# Reading a minibinder's interface with a nucleotidyltransferase domain

The starting design is a 91-residue minibinder that lays its second and third helices against its target, a polymerase beta nucleotidyltransferase domain-containing protein from the Bacteroidota/Chlorobiota group. All structures and binding outcomes here are computed predictions, not measurements.

Target sequence: MEQIIQKAAQFFRDKPVKRAYLFGSAARGERTAESDVDILVDLDYENGADFFAFIDMQEALTELLQTKVDLVSSNGLSSFIKPQIDQEKQLIYEKI

Starting binder sequence: SYKAEQKKKYLKKGGRPLSPAEDADQYSRIGKLRRYLERVKKLPAMDQLERLKWQSDLGAEMYGETANKDIKREIDEVLDSTNDLVDELQQ

Modelled complex:
Amino acid sequence: MEQIIQKAAQFFRDKPVKRAYLFGSAARGERTAESDVDILVDLDYENGADFFAFIDMQEALTELLQTKVDLVSSNGLSSFIKPQIDQEKQLIYEKI
Amino acid sequence: SYKAEQKKKYLKKGGRPLSPAEDADQYSRIGKLRRYLERVKKLPAMDQLERLKWQSDLGAEMYGETANKDIKREIDEVLDSTNDLVDELQQ
């Protein structure tokens, strides 16, 4: 898990992302080999983020991490699940 | 329906002739939309709707960027699939 976090954080350094968080089973320490890695991103729309950048990041992260990644943007987060995600999320990257 | 409302918006869009390189880029983007749609379908239903709506708006914008009827048809096909799912989820 720590290597996944380090690789993801390095990956985001040249991407239009303000912040990235781990959430879900990986953040709770309950991940299995069959679990997705769930990552929440605050997209940096002022610096080039768009839907294709988001798709490209999800595909590239899946390849980089050699596991299934579910990338979720903060503006697409359901109000039903937001409180639980906010409680469990772990900051893994923040743009300086 | 969501599909009918989206079609009213994008089917009237014209677009401009694109270069062969721009056409190739459009086909590559269509492929990305199709792969993303298949990924979204595997998510729990409660997580699909906002992603599908985001894709629908993007595809509608792409439709208006090109005058190439073959590319427009491919975009329309992926949007039909996307918007059918939105309608299904909202039933």

The binder covers a hydrophobic patch formed by target Phe51, Phe52, Phe54 and Ile55. It does so with Arg29, Lys32, Leu33 and Tyr36 from its second helix, and Trp54, Gln55, Leu58 and Met62 from its third. Around the patch, binder Lys32, Arg35 and Arg51 form salt bridges with target Asp56, Glu59 and Asp70, respectively.

Each step mutates the binder and is compared with the parent sequence, meaning the best design so far.

## Step 1: R29Y+Y36L

Does R29Y+Y36L help or harm binding?

Prediction: It harms it greatly. In the parent sequence, binder Arg29 rests on target Phe52, and binder Tyr36 meets target Phe51, Phe54 and Ile55. The variant has no reliable placement on the target. It gives up both a charge and a well-packed ring, and this step cannot separate their effects.

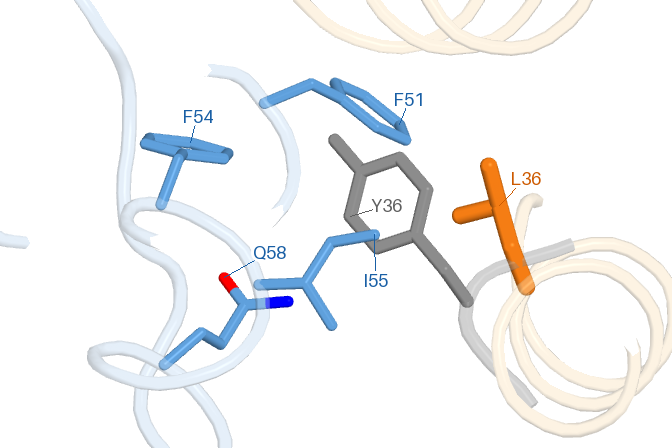
Y36L, overlaid on the parent's pose, with the old side chain in gray, the new one in orange, and target Phe51, Phe54, Ile55 and Gln58 in blue. Dashes in these pictures mark polar contacts in a single prediction; the text counts only contacts that most of the models share.

## Step 2: R29V

Does R29V disrupt association with the target?

Prediction: Yes, severely, and the docking becomes uncertain. Valine is short, uncharged and less suited to a helix than arginine. The binder may miss the charge of Arg29, its reach toward target Phe52, or both.

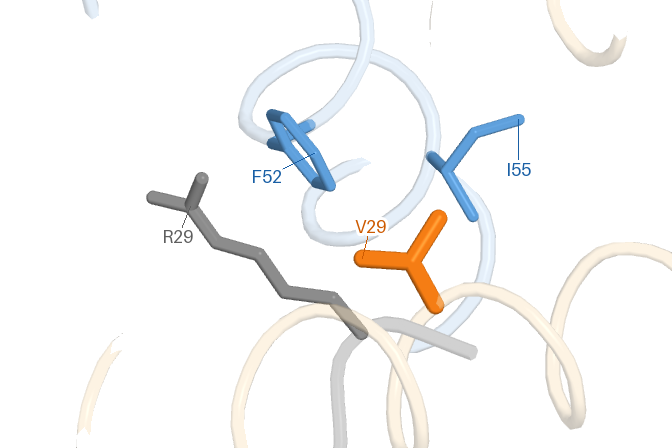
R29V beside target Phe52 and Ile55.

## Step 3: W54I

Is there any binding penalty from W54I?

Prediction: None to speak of, and no bonus either. Binder Trp54, on the third helix, touches target Leu43, Phe51, Phe54 and Ser73. Isoleucine keeps only Phe51 of these and adds target Asn75. A smaller hydrophobic side chain seems sufficient, but the parent sequence retains tryptophan.

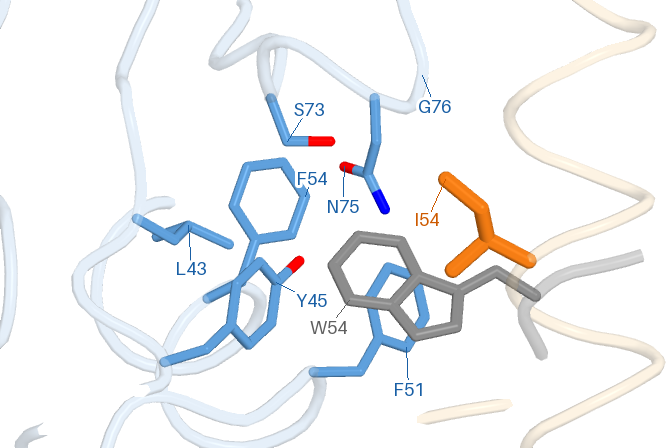
W54I among target Leu43, Phe51, Phe54, Ser73 and Asn75.

## Step 4: R35K+D47M

Does R35K+D47M compromise binding?

Prediction: Yes, badly, leaving no dependable model of the complex. Binder Arg35 pairs with target Glu59 in the parent sequence, while binder Asp47 only grazes target Ile81. Lysine keeps a positive charge with different geometry, and methionine removes a negative one. Either mutation could be responsible.

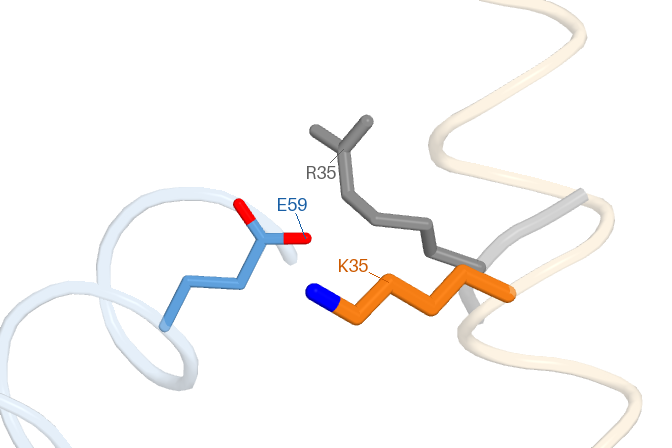
R35K next to target Glu59.

## Step 5: R29L+R51M

What is the binding outcome of R29L+R51M?

Prediction: A reduction. Hydrophobic side chains replace binder Arg29, which lies on target Phe52, and binder Arg51, which pairs with target Asp70. Methionine cannot form that salt bridge, but with two mutations and an uncertain placement, the loss cannot be assigned to either.

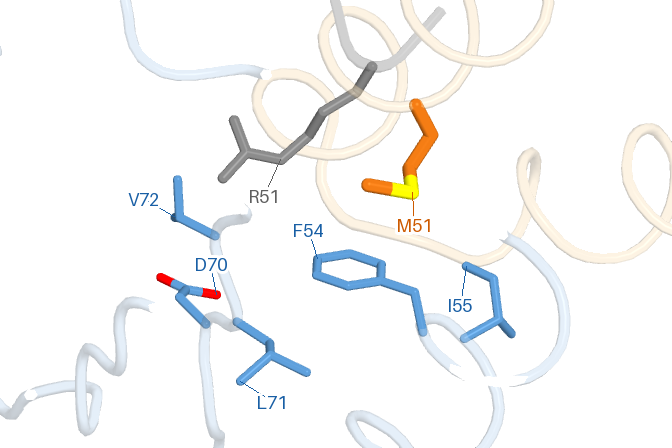
R51M near target Asp70, Leu71 and Val72.

## Step 6: Y36I

Does Y36I compromise binding relative to the parent sequence?

Prediction: Yes, by a wide margin. The ring of binder Tyr36 spans target Phe51, Phe54 and Ile55. Short, branched isoleucine probably cannot fill the same space, although this variant docks too uncertainly for its contacts to be read.

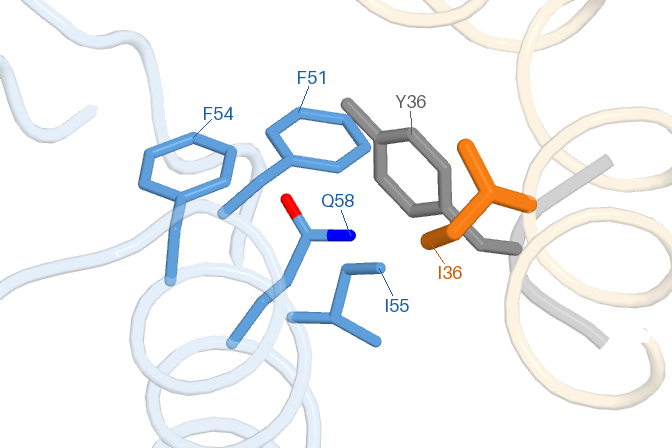
Y36I with target Phe51, Phe54, Ile55 and Gln58.

## Step 7: K32L+M62L

Does K32L+M62L help binding or harm it?

Prediction: It does great harm, and no convincing complex emerges. In the parent sequence, binder Lys32 and Met62 both touch target Phe52, and the lysine also reaches target Ile55 and Asp56. Leucine offers hydrophobic surface but no salt bridge. That may matter, though the shorter side chain at binder position 62 could contribute too.

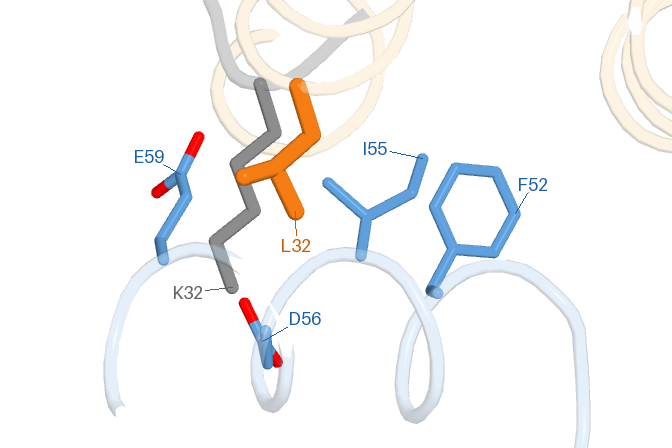
K32L beside target Phe52, Ile55, Asp56 and Glu59.

## Step 8: R29M+M62W

Does R29M+M62W disrupt the binder's association with the target?

Prediction: Yes, strongly. Binder Arg29 and Met62 approach target Phe52 from different helices, and the variant cannot be placed with confidence. The lost charge and the bulk of tryptophan are both plausible causes.

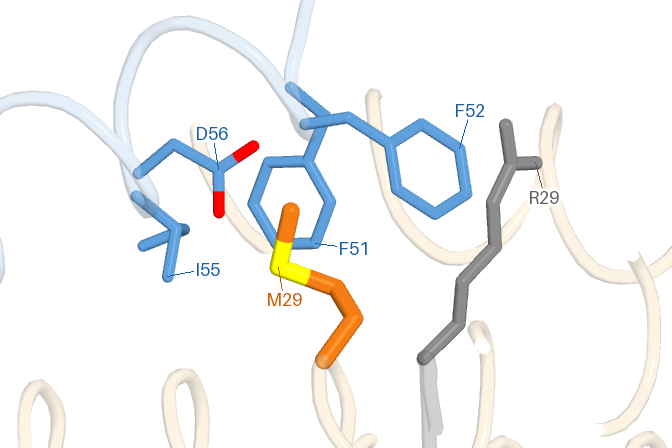
R29M with target Phe51, Phe52, Ile55 and Asp56.

## Step 9: K32M

Does K32M carry any binding penalty?

Prediction: Yes, a large one, with no trustworthy docking. Binder Lys32 lays its carbon chain on target Phe52 and Ile55 and offers its charged tip to target Asp56. Methionine resembles the chain but lacks the tip, so this single mutation suggests that the polar interaction matters.

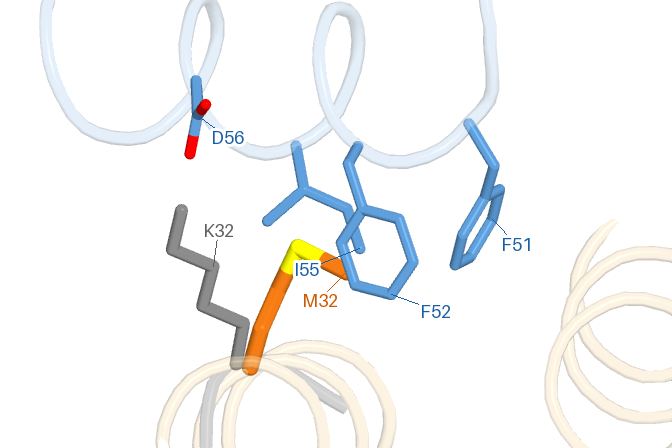
K32M, overlaid on the parent's pose, near target Phe51, Phe52, Ile55 and Asp56.

## Step 10: D47L

Is binding compromised by D47L?

Prediction: Yes, heavily, and the binder's placement becomes unclear. Binder Asp47, on the third helix, only brushes target Ile81, so the contacts do not explain the loss. A hydrophobic neighbor on the target is no guarantee that a hydrophobic mutation will help.

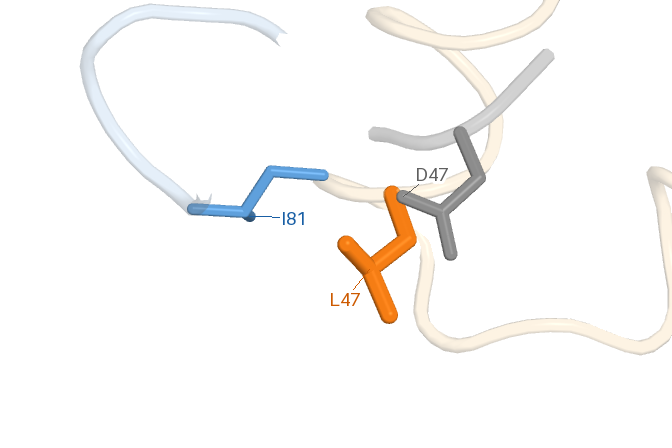
D47L beside target Ile81.

## Step 11: R29F

What does R29F do to binding?

Prediction: It brings a large reduction. An aromatic ring might look like a natural partner for target Phe52, yet no reliable complex results. Since small valine and large phenylalanine both fare poorly, the charge or flexibility of binder Arg29 probably matters more than its size.

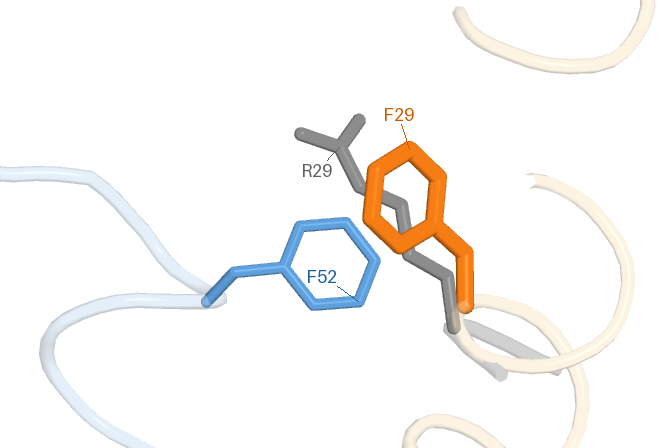
R29F, overlaid on the parent's pose, next to target Phe52.

## Step 12: R29K+R39Y

Does R29K+R39Y compromise binding relative to the parent sequence?

Prediction: No, it is an improvement. Binder Lys29 preserves the positive charge and the contact with target Phe52. Farther along the second helix, binder Tyr39 still leans on target Gln58, but trades arginine's hydrogen bond to the backbone of target Val69 for one to target Asp70.

A rigid ring presenting a hydroxyl may suit this polar edge of the site, although neither mutation is tested alone. Both enter the parent sequence.

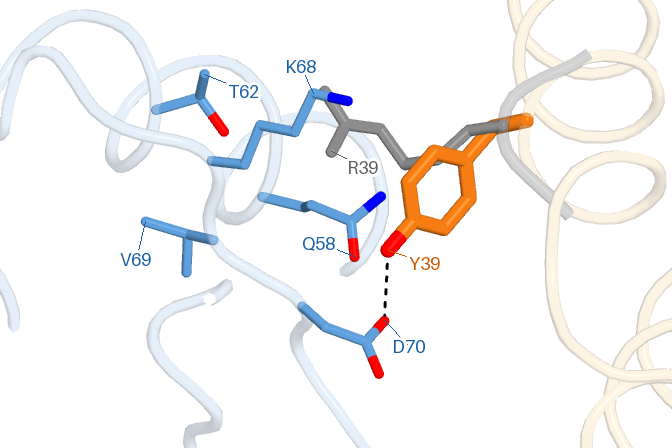
R39Y among target Gln58, Thr62, Lys68, Val69 and Asp70.

## Step 13: L33M

Does L33M help or harm binding?

Prediction: It helps. Binder Leu33 touches target Phe51 and Phe52, whereas methionine touches only Phe52. Elsewhere, binder Arg51 gains a hydrogen bond to the backbone of target Leu71. The unbranched, flexible side chain may let the helices settle more comfortably. L33M is carried forward.

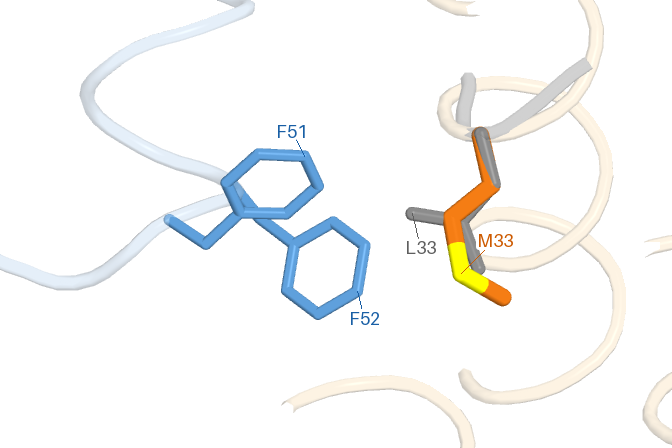
L33M beside target Phe51 and Phe52.

## Step 14: L58A

Does L58A disrupt association with the target?

Prediction: No, association is promoted. In the current parent sequence, binder Leu58 touches only target Phe51, yet the smaller alanine touches both Phe51 and Phe52. Trimming the side chain may let the third helix fit closer to these rings. The gain comes even though binder Arg51 loses its hydrogen bond to target Leu71. L58A joins the parent sequence.

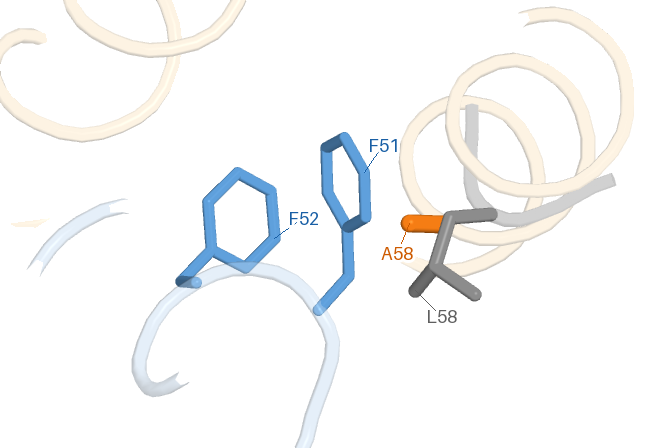
L58A with target Phe51 and Phe52.

## Step 15: Y36I

Is there any binding penalty from Y36I in the updated parent sequence?

Prediction: Yes, a large one, as in step 6. Binder Ile36 keeps target Phe51 and Ile55 but loses Phe54. Binder Lys32 also stops packing against target Phe52, Ile55 and Asp56, and binder Asp47 comes near the like-charged target Asp70. The tyrosine thus appears to help seat the wider interface.

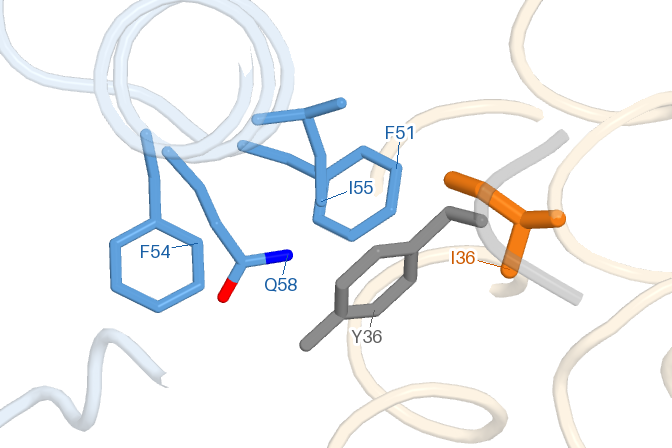
Y36I among target Phe51, Phe54, Ile55 and Gln58.

## Step 16: M46F

Does M46F compromise binding?

Prediction: No, binding stays about the same. Binder Met46, on the third helix, rests against Phe80 in a target loop. Phenylalanine keeps that contact and adds target Ile81 without evident benefit, so the parent sequence keeps methionine.

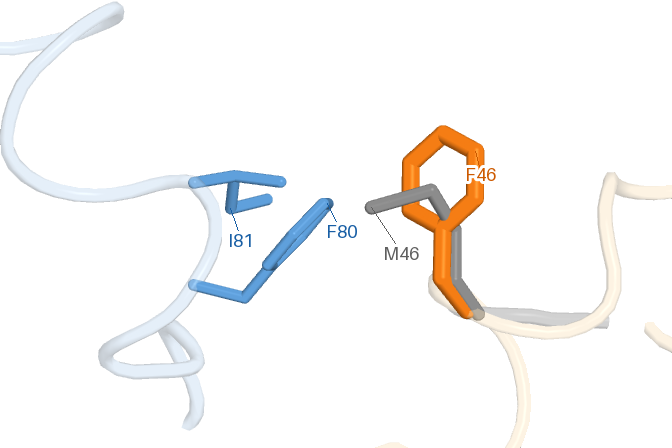
M46F next to target Phe80 and Ile81.

## Step 17: K32Y

What is the binding outcome of K32Y?

Prediction: A reduction. Binder Tyr32 keeps target Ile55 and Asp56 and reaches Glu59, but leaves Phe52. The salt bridge to target Asp56 becomes a hydrogen bond, and binder Tyr36 loses target Phe54. A neutral hydroxyl seems an incomplete substitute for the charge, and lysine stays.

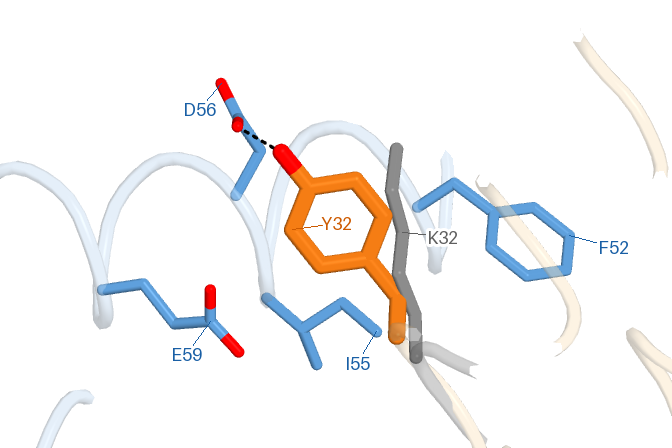
K32Y with target Phe52, Ile55, Asp56 and Glu59.

## Step 18: M62R

Does M62R compromise binding relative to the parent sequence?

Prediction: Yes, severely. Binder Met62 lies against target Phe52. Arginine leaves that ring, instead touching target Asp50 and hydrogen bonding to the backbone of target Ala49. These new contacts apparently do not repay the lost hydrophobic packing, and the mutation is dropped.

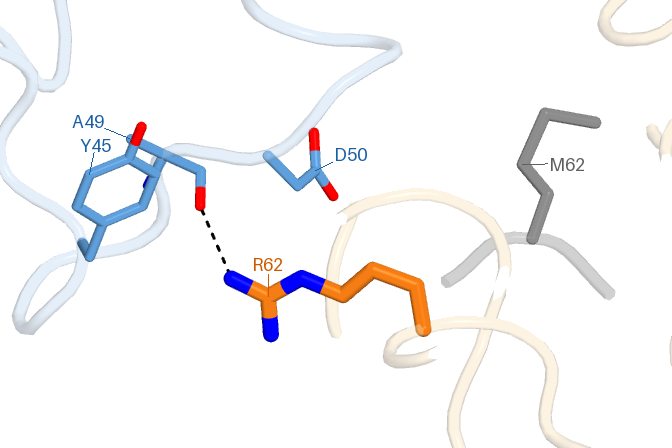
M62R, with the parent binder overlaid on the variant's pose, near target Tyr45, Ala49 and Asp50.

## The resulting design

The best design overall carries R29K+L33M+R39Y+L58A. It is predicted to bind far better than the starting design, and its interface is modelled with confidence.

Final binder sequence: SYKAEQKKKYLKKGGRPLSPAEDADQYSKIGKMRRYLEYVKKLPAMDQLERLKWQSDAGAEMYGETANKDIKREIDEVLDSTNDLVDELQQ

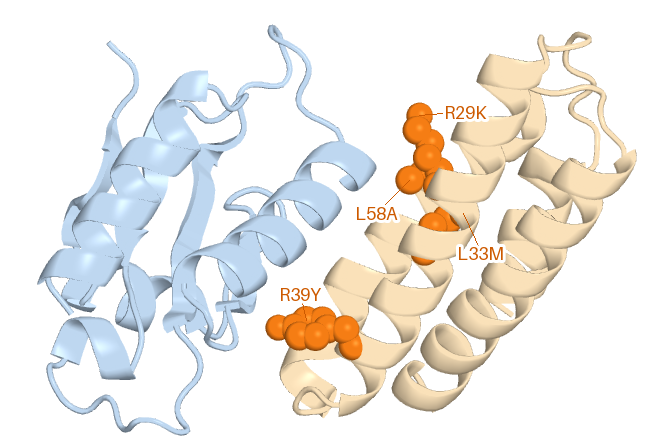
The final complex, with the target in pale blue, the binder in pale orange, and side chains that differ from the start as orange spheres.

## What this target wants from a binder

The predictions favor a close fit over target Phe51, Phe52, Phe54 and Ile55. On the binder, that means an aromatic Tyr36, flexible methionines at positions 33 and 62, and a small alanine at 58. Binder position 54 accepts tryptophan or isoleucine, and 46 accepts methionine or phenylalanine.

Around the patch, they favor charged and polar side chains. Binder position 29 suits lysine or arginine, and Lys32 combines packing with a salt bridge to target Asp56. The best design also pairs binder Arg35 with target Glu59, and binder Tyr39 and Arg51 with target Asp70, though none of these three is tested in isolation.

The predictions argue against uncharged replacements at binder positions 29 and 32, isoleucine at 36, leucine at 47 and arginine at 62. Although the site is rich in phenylalanine, they favor hydrophobic side chains that fit its shape, with the surrounding salt bridges kept intact.